# Designing a minibinder against a DUF1284 domain protein

Let me put the two sequences up first.

The target, a DUF1284 domain-containing protein from Lachnospiraceae: MADKFRGHHIVCTSLYEGKGYSGAFCENMTAVVERLRKDPDEELLLVAEPDMICANCPNRTETNECVHNHNRVVNKDRRVIEFFGLEENRVYTYREMCRHARAAMNMDFFMENCGKCDWRKQGLCKYEDLLAQLDRCIEKE

The starting binder, a 71-residue minibinder: GHLAEQLRNLKSSEMQAIMALADDMMLWMEDFADRNPGADIDDPEFQAGMRAYDQRFSDLNQRILAARAAQ

This is the structural model for those sequences.
Amino acid sequence: MADKFRGHHIVCTSLYEGKGYSGAFCENMTAVVERLRKDPDEELLLVAEPDMICANCPNRTETNECVHNHNRVVNKDRRVIEFFGLEENRVYTYREMCRHARAAMNMDFFMENCGKCDWRKQGLCKYEDLLAQLDRCIEKE
Amino acid sequence: GHLAEQLRNLKSSEMQAIMALADDMMLWMEDFADRNPGADIDDPEFQAGMRAYDQRFSDLNQRILAARAAQ
């Protein structure tokens, strides 16, 4: 069975370049992207659903944010899946998803869905890094 | 060695847990940016939040490594 993969993670795993907001974040994200980028023909089940941490949050004292954020991320999954011309609950390779993303991606979508937290970086450099990583994934032998 | 090397060959559940925490952090950053449109990366509240997330990623990393060591 193919492992589940959320739609908006196509973008975040492609944006990660070994730099991040913290050392521990980078260690974890490096491990994720190494799994995905090393074998882009790995089959994944594309989903738009809450992740297990939010759905089963054991610490309800933080629950307002978990509960309220649940639909935002699922809605983001759906927007990304639709924009890339993909379908929920279908199996794709990571390479196929990157190919769809590369074909559909533009600056407006990037800024709307990826750019708001990048207060110091303006525009093309980070956007171009995303496109370059998608190209590397598509072309990987 | 390097902690990224120690986390090689992630299981599906481990990858999902990492990405769930990354999603939580990204949502927090988006909310911060909306509340503070003039802030930059050096904003003290932003830095405090990022340190809290750094601890949460570190804790997750430790749980993954501990689970592997017990096998």

## The site

DUF1284 marks a domain family of unknown function, so we work from the surface itself. Everything I show today, the structures as much as the changes in binding, comes out of a computational model; none of it has been observed at the bench.

The binder has three helices. In helix 1, binder L3, A4 and L7 lie against E27, T30 and A31 of the target. In the loop that follows, binder L10 meets target A31 and V32. Helix 2 crosses the middle: I18 and M19 sit among target N28, M29 and V32, D23 pairs with target R6, and E30 and D31 face the basic residues R72 and K76. On helix 3, binder F57 covers target A24, F25 and N28, while D54 hydrogen-bonds around S22 to A24.

So the target offers a greasy strip with positive charge beside it. We mutate the binder step by step, always starting from the best design so far, which I call the parent.

## I18->W

We begin in the middle of helix 2. Binder I18 packs against target N28 and V32, and the mutation swaps it for a much larger aromatic.

I18->W, applied to this binder, yields a much looser predicted binder of the target. The model finds no placement it trusts, so there are no new contacts to read. Perhaps the larger ring doesn't fit where isoleucine does. The parent stays as it is.

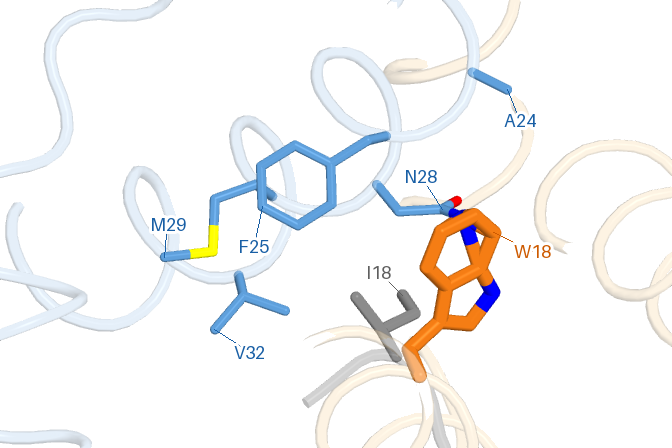
I18->W with target residues A24, F25, N28, M29 and V32; the old side chain is gray, the new one orange and the target blue. In every panel, a dashed line is a polar contact in that particular model; the text counts only contacts that most of the models share.

## M29->Y + N61->G

Two mutations now. Binder M29, late in helix 2, touches target Y21. Binder N61, toward the end of helix 3, hydrogen-bonds to target E27. They become tyrosine and glycine.

Variant M29->Y + N61->G is annotated as affinity-enhancing, by prediction. Y29 now lies lightly against target K116 and W119, and G61 only grazes N28. Elsewhere, the backbone of binder A4 gains a hydrogen bond to target E27, and L7 reaches N28. The gain may come from that firmer helix 1 contact, but the mutations arrive together and we can't divide the credit. This variant becomes the parent.

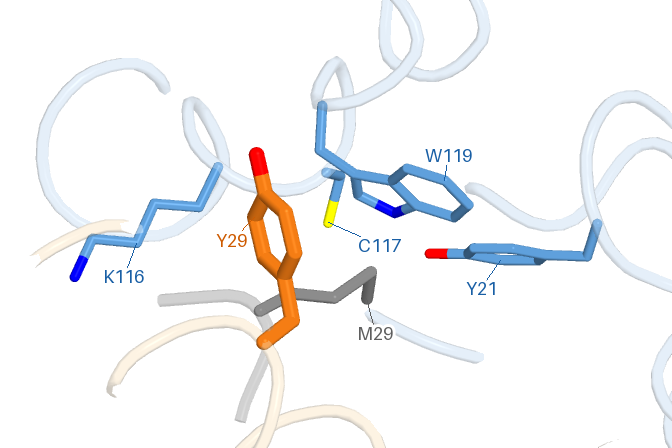
M29->Y with target residues Y21, K116, C117 and W119.

## R8->Y

Next, the loop after helix 1. Binder R8 makes only a light contact with target E34, and the mutation trades its positive charge for an aromatic ring.

In terms of predicted binding, R8->Y is a step backward from the parent. Y8 holds no lasting contact with the target. One plausible reason is the loss of a positive charge near the acidic E34, though the original contact was slight. We keep the parent.

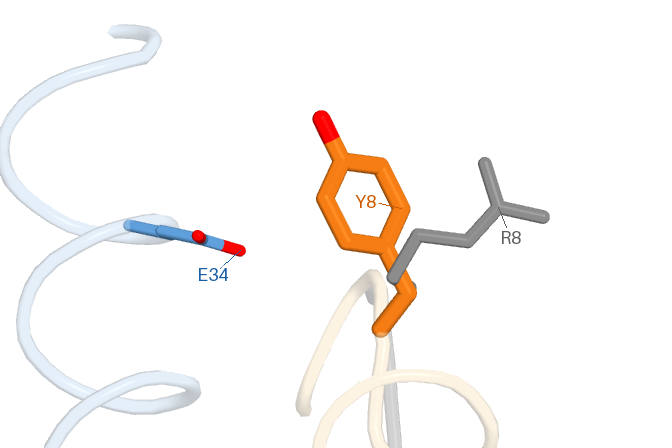
R8->Y with target residue E34.

## I18->Y

Back to binder position 18, where isoleucine still packs on target N28 and V32. This time the replacement is tyrosine, an aromatic with a hydroxyl group.

I18->Y binding outlook: likely strongly negative, according to the model. Yet Y18 keeps both packing contacts and adds a hydrogen bond to N28. Around it, binder L7 loses its contact with N28, and binder D31 comes close to target E65, another acid. The local contacts don't explain so large a drop. Bulk is a possible cause, since tryptophan is also predicted to do badly here. The parent carries on unchanged.

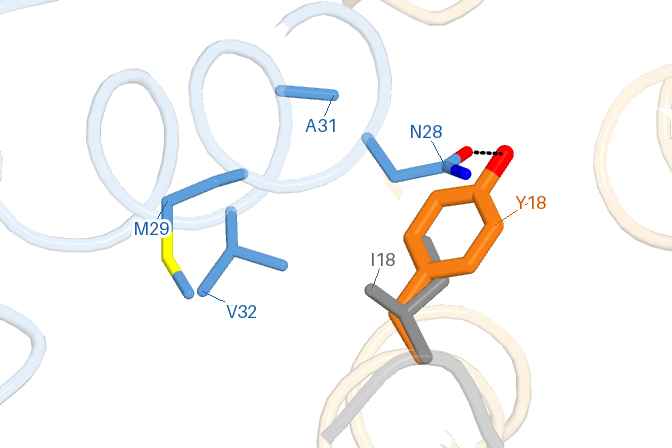
I18->Y with target residues N28, M29, A31 and V32.

## L10->F + D34->Y

A change is made to the binder: L10->F + D34->Y. Binder L10, in the first loop, packs on target A31 and V32, and its backbone hydrogen-bonds to R35. Binder D34, near the end of helix 2, forms a salt bridge with target K116.

The predicted outcome for binding is a steep decline. Neither new side chain can be placed with confidence. Tyrosine can't replace aspartate's negative charge opposite K116, which may contribute, but the pair doesn't tell us which mutation does the harm. The parent remains.

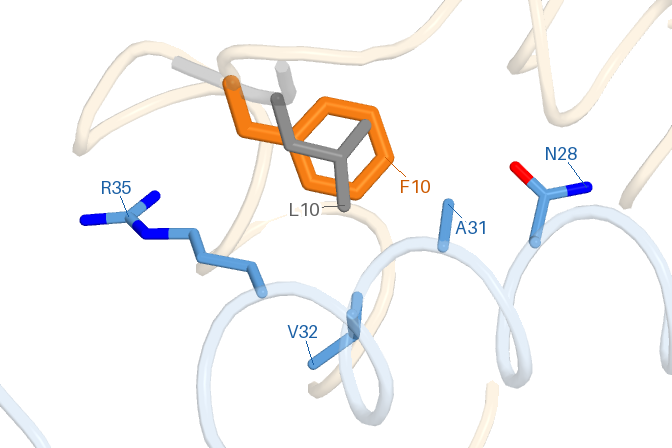
L10->F with target residues N28, A31, V32 and R35.

## R8->M + E30->K

Here binder R8 changes again, to methionine, alongside a charge reversal in helix 2. In the parent, R8 just brushes target E34, while E30 forms salt bridges with target R72 and K76 and also packs on K116.

R8->M + E30->K, applied to this binder, yields a far looser binder in the model's prediction. Neither M8 nor K30 keeps a steady contact. The whole pose shifts: binder M26 leaves K76, L27 leaves R72, and D31 loses its salt bridge with R72. A lysine facing basic residues should be repelled, which is a reasonable suspicion for E30->K, although R8->M is present too. We return to the parent.

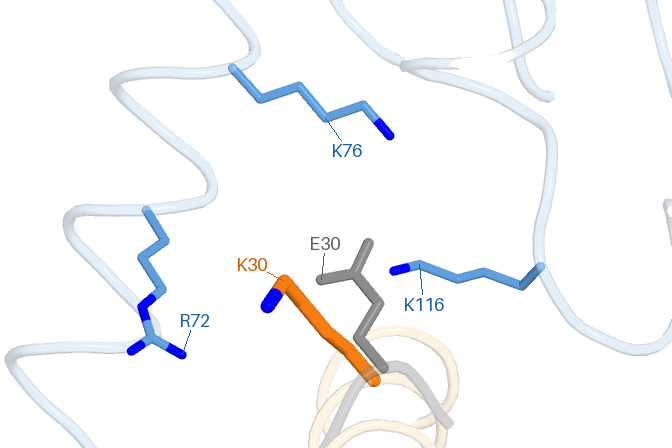
E30->K with target residues R72, K76 and K116.

## L7->A

Now helix 1 on its own. Binder L7 packs on target N28 and A31, and the mutation cuts it back to alanine.

Variant L7->A is annotated as affinity-lowering, again by prediction. A7 touches A31 and E34 but no longer N28. Binder L3 picks up N28, while A4 loses its backbone hydrogen bond and its packing on E27. The likely reason is that the smaller side chain fills less of the greasy surface. The parent keeps leucine.

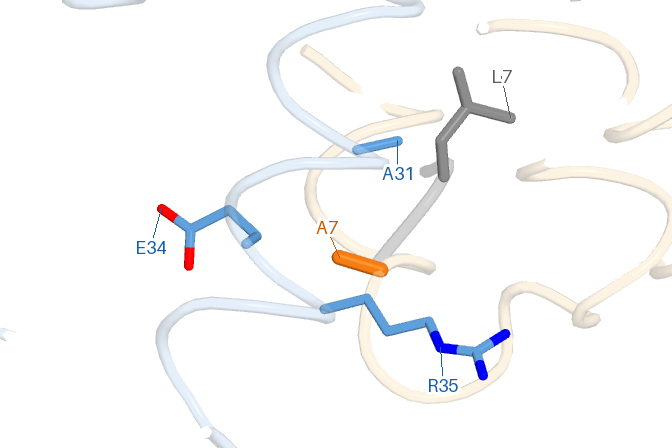
L7->A with target residues A31, E34 and R35, the old binder laid onto the new pose.

## G61->S

We revisit position 61 on helix 3. The parent's glycine barely meets target N28, and the mutation gives it a small polar side chain.

In terms of predicted binding, G61->S is an improvement over the parent. S61 hydrogen-bonds to N28, and in helix 2 binder M26 now packs on target H8. The new polar contact with N28 probably helps. Serine is carried forward in a new parent.

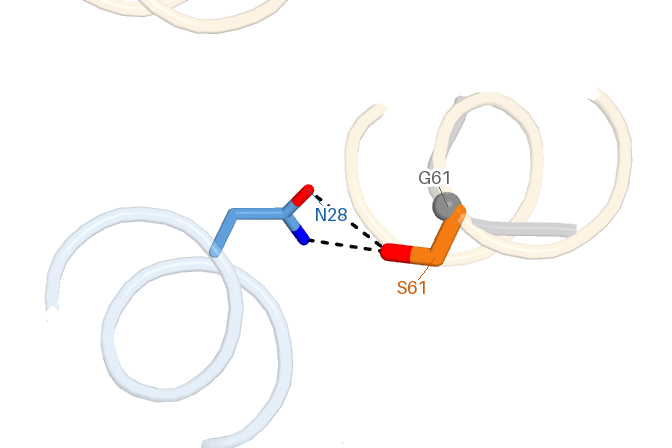
G61->S with target residue N28.

## A4->G + D31->E

Two conservative-looking mutations. Binder A4, in helix 1, packs on target E27 and T30 and gives E27 a backbone hydrogen bond. Binder D31, in helix 2, forms a salt bridge with target R72.

A4->G + D31->E binding outlook: likely negative, in the model's view. G4 keeps the backbone hydrogen bond but not the packing, and E31 keeps the salt bridge. Binder M26 loses its contacts with H8 and K76. The lost methyl group at position 4 may matter, but the mutations aren't separated. The parent stands.

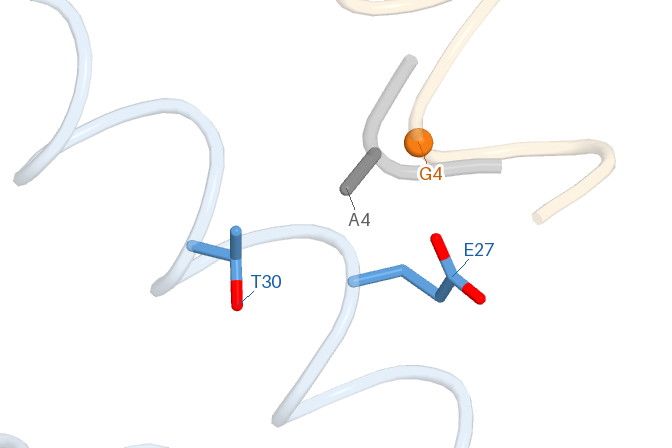
A4->G with target residues E27 and T30.

## K11->S

A change is made to the binder: K11->S. This lysine sits in the loop before helix 2 and only skims target R35.

The predicted outcome for binding is essentially no change. S11 skims R35 just as lightly. With so little contact before or after, the position probably has little to contribute. The parent keeps its lysine.

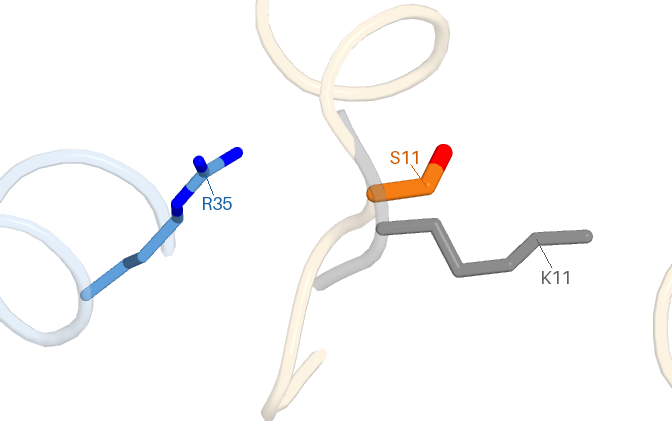
K11->S with target residue R35.

## S12->E + A39->E

Two glutamates go in. Binder S12, at the start of helix 2, packs on target D3 and hydrogen-bonds to D3 and R35. Binder A39, in the loop after helix 2, lies loosely near target W119.

S12->E + A39->E, applied to this binder, yields a tighter predicted binder of the target. E39 forms a salt bridge with target K121. E12 still packs on D3, uncomfortably close in charge, but its side chain hydrogen-bonds to the backbone of K4. The new opposite-charge pair at K121 is a sensible candidate for the gain, though the two glutamates are tested only together. Both enter the new parent.

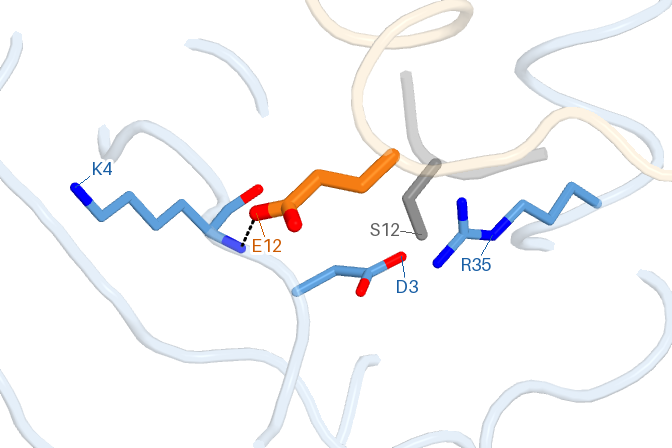
S12->E with target residues D3, K4 and R35.

## E30->F + I41->P

Binder E30 comes up again, still bridging target R72 and K76 and now packing on C117. It becomes phenylalanine. Binder I41, in the loop between helices 2 and 3, has no steady target contact and becomes proline.

Variant E30->F + I41->P is annotated as strongly affinity-lowering, by prediction. The model can't settle the complex, so neither new residue has readable contacts. Phenylalanine carries no charge to answer R72 and K76, a likely cost, but proline may share the blame. The parent is kept.

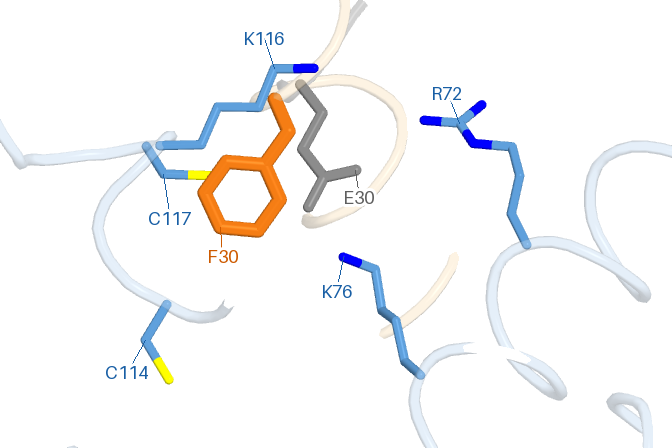
E30->F with target residues R72, K76, C114, K116 and C117, the variant laid onto the earlier design's pose.

## L27->M + F57->E

Two hydrophobic contacts change at once. Binder L27, in helix 2, packs on target N69, R72 and V73. Binder F57, in helix 3, packs on A24, F25 and N28, with a backbone hydrogen bond to N28.

In terms of predicted binding, L27->M + F57->E is a long step backward from the parent. No reliable pose emerges. Placing a charged glutamate where an aromatic ring met F25 is the more obvious suspect, but the mutations aren't tested apart. The parent is unchanged.

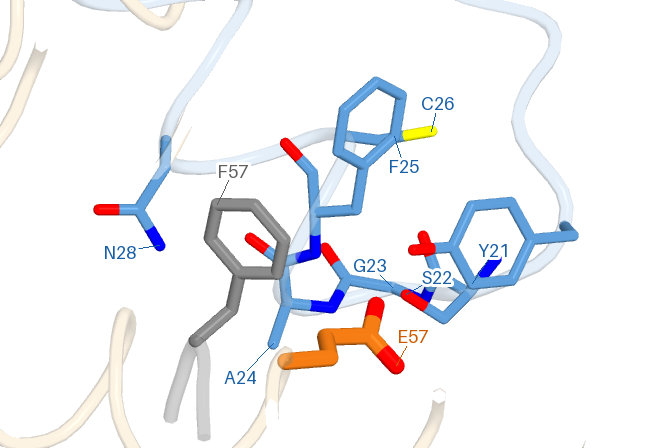
F57->E with target residues Y21, S22, G23, A24, F25, C26 and N28, the variant laid onto the earlier design's pose.

## M19->H

One residue along from I18, binder M19 packs on target H9, M29 and V32. The mutation puts a polar histidine there.

M19->H binding outlook: likely strongly negative, says the model. Once more the binder has no dependable placement. Histidine is more polar than methionine, which probably suits M29 and V32 less well. The parent keeps methionine.

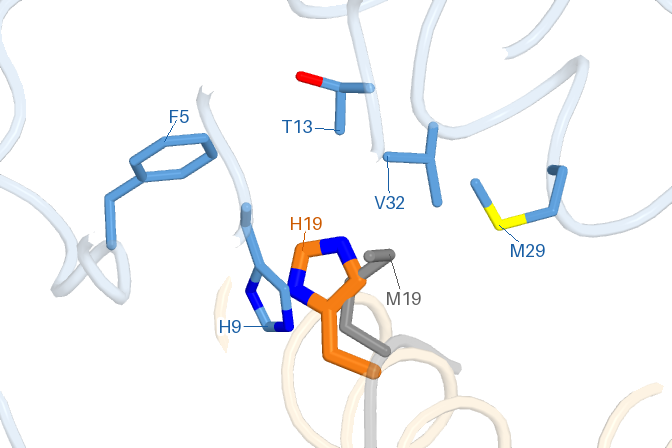
M19->H with target residues F5, H9, T13, M29 and V32, the variant laid onto the earlier design's pose.

## E12->S + M15->F

A change is made to the binder: E12->S + M15->F. The first restores the original serine, giving up the packing on target D3 and the hydrogen bond to the K4 backbone. The second enlarges binder M15, which packs on target V32, R35 and L36.

The predicted outcome for binding is a sharp decline. S12 hydrogen-bonds to D3, while F15 keeps all of methionine's contacts and adds F5. The contacts at position 15 therefore don't account for the drop, and the pairing leaves its source open. The parent stays.

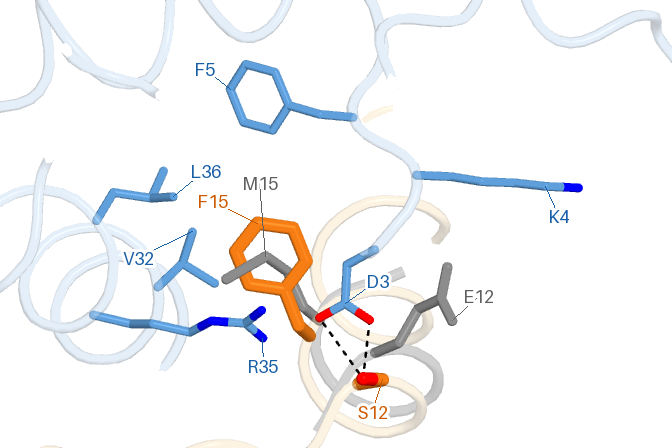
M15->F and E12->S with target residues D3, K4, F5, V32, R35 and L36.

## D23->K

Last, the acid in the middle of helix 2. Binder D23 forms a salt bridge with target R6, hydrogen-bonds to H8 and H9, and packs on H9. The mutation reverses its charge.

D23->K, applied to this binder, yields a much looser predicted binder of the target. The model offers no pose firm enough to show new contacts. Lysine would put positive charge beside R6 in place of a salt bridge, and that is the likely problem. The parent keeps its aspartate.

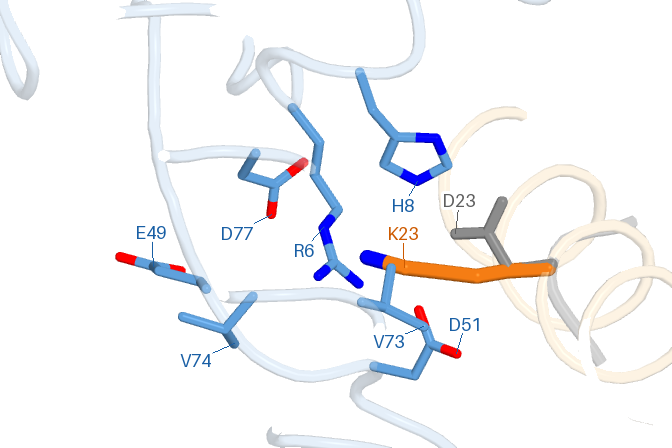
D23->K with target residues R6, H8, E49, D51, V73, V74 and D77, the variant laid onto the earlier design's pose.

## The final design

The overall best is the parent we set with S12->E + A39->E. It also carries M29->Y and, at position 61, serine in place of the original asparagine. The model expects it to bind far more tightly than the starting design.

The final binder: GHLAEQLRNLKESEMQAIMALADDMMLWYEDFADRNPGEDIDDPEFQAGMRAYDQRFSDLSQRILAARAAQ

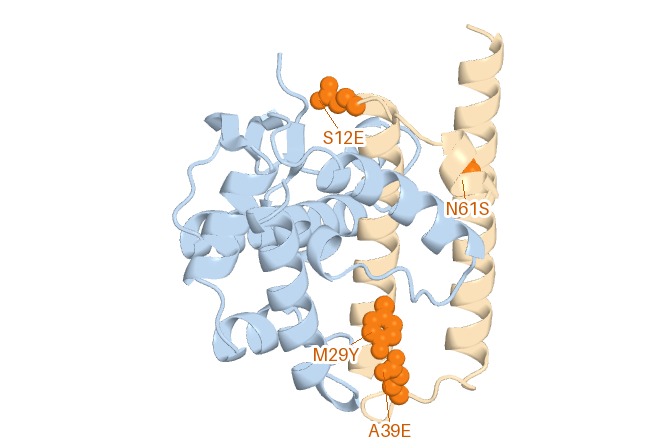
The whole final complex, with the target pale blue, the binder pale orange, and the side chains that differ from the start as orange spheres.

## What this target wants from a binder

The predictions favor a greasy core flanked by acids. At binder position 18, isoleucine is preferred to either aromatic tried; at 19, methionine is preferred to histidine; at 7, leucine is preferred to alanine. These face the target strip around N28, M29, A31 and V32. L10, M15, L27 and F57 also pack there or nearby, and every variant that changes them does badly, but always with a second mutation, so their individual worth is less certain.

Around that core, the target's basic residues call for negative charge. D23 opposite R6 has the clearest support, because its reversal is tested alone. E30, facing R72 and K76, loses out as both lysine and phenylalanine, each time with a partner mutation. D34 near K116 and E39 near K121 fit the same pattern, with the same caution.

At the edges, serine at 61 is favored over glycine and meets N28. Position 11 seems tolerant, at least of serine. R8 touches little, yet its replacement by tyrosine is still predicted to cost affinity.

So the predictions advise against bulky aromatics at 18, positive charge at 23, and trimming at 7. They also counsel caution about removing the acid at 30. And a new contact alone is no guarantee: I18->Y gains a hydrogen bond and is still expected to bind much more weakly.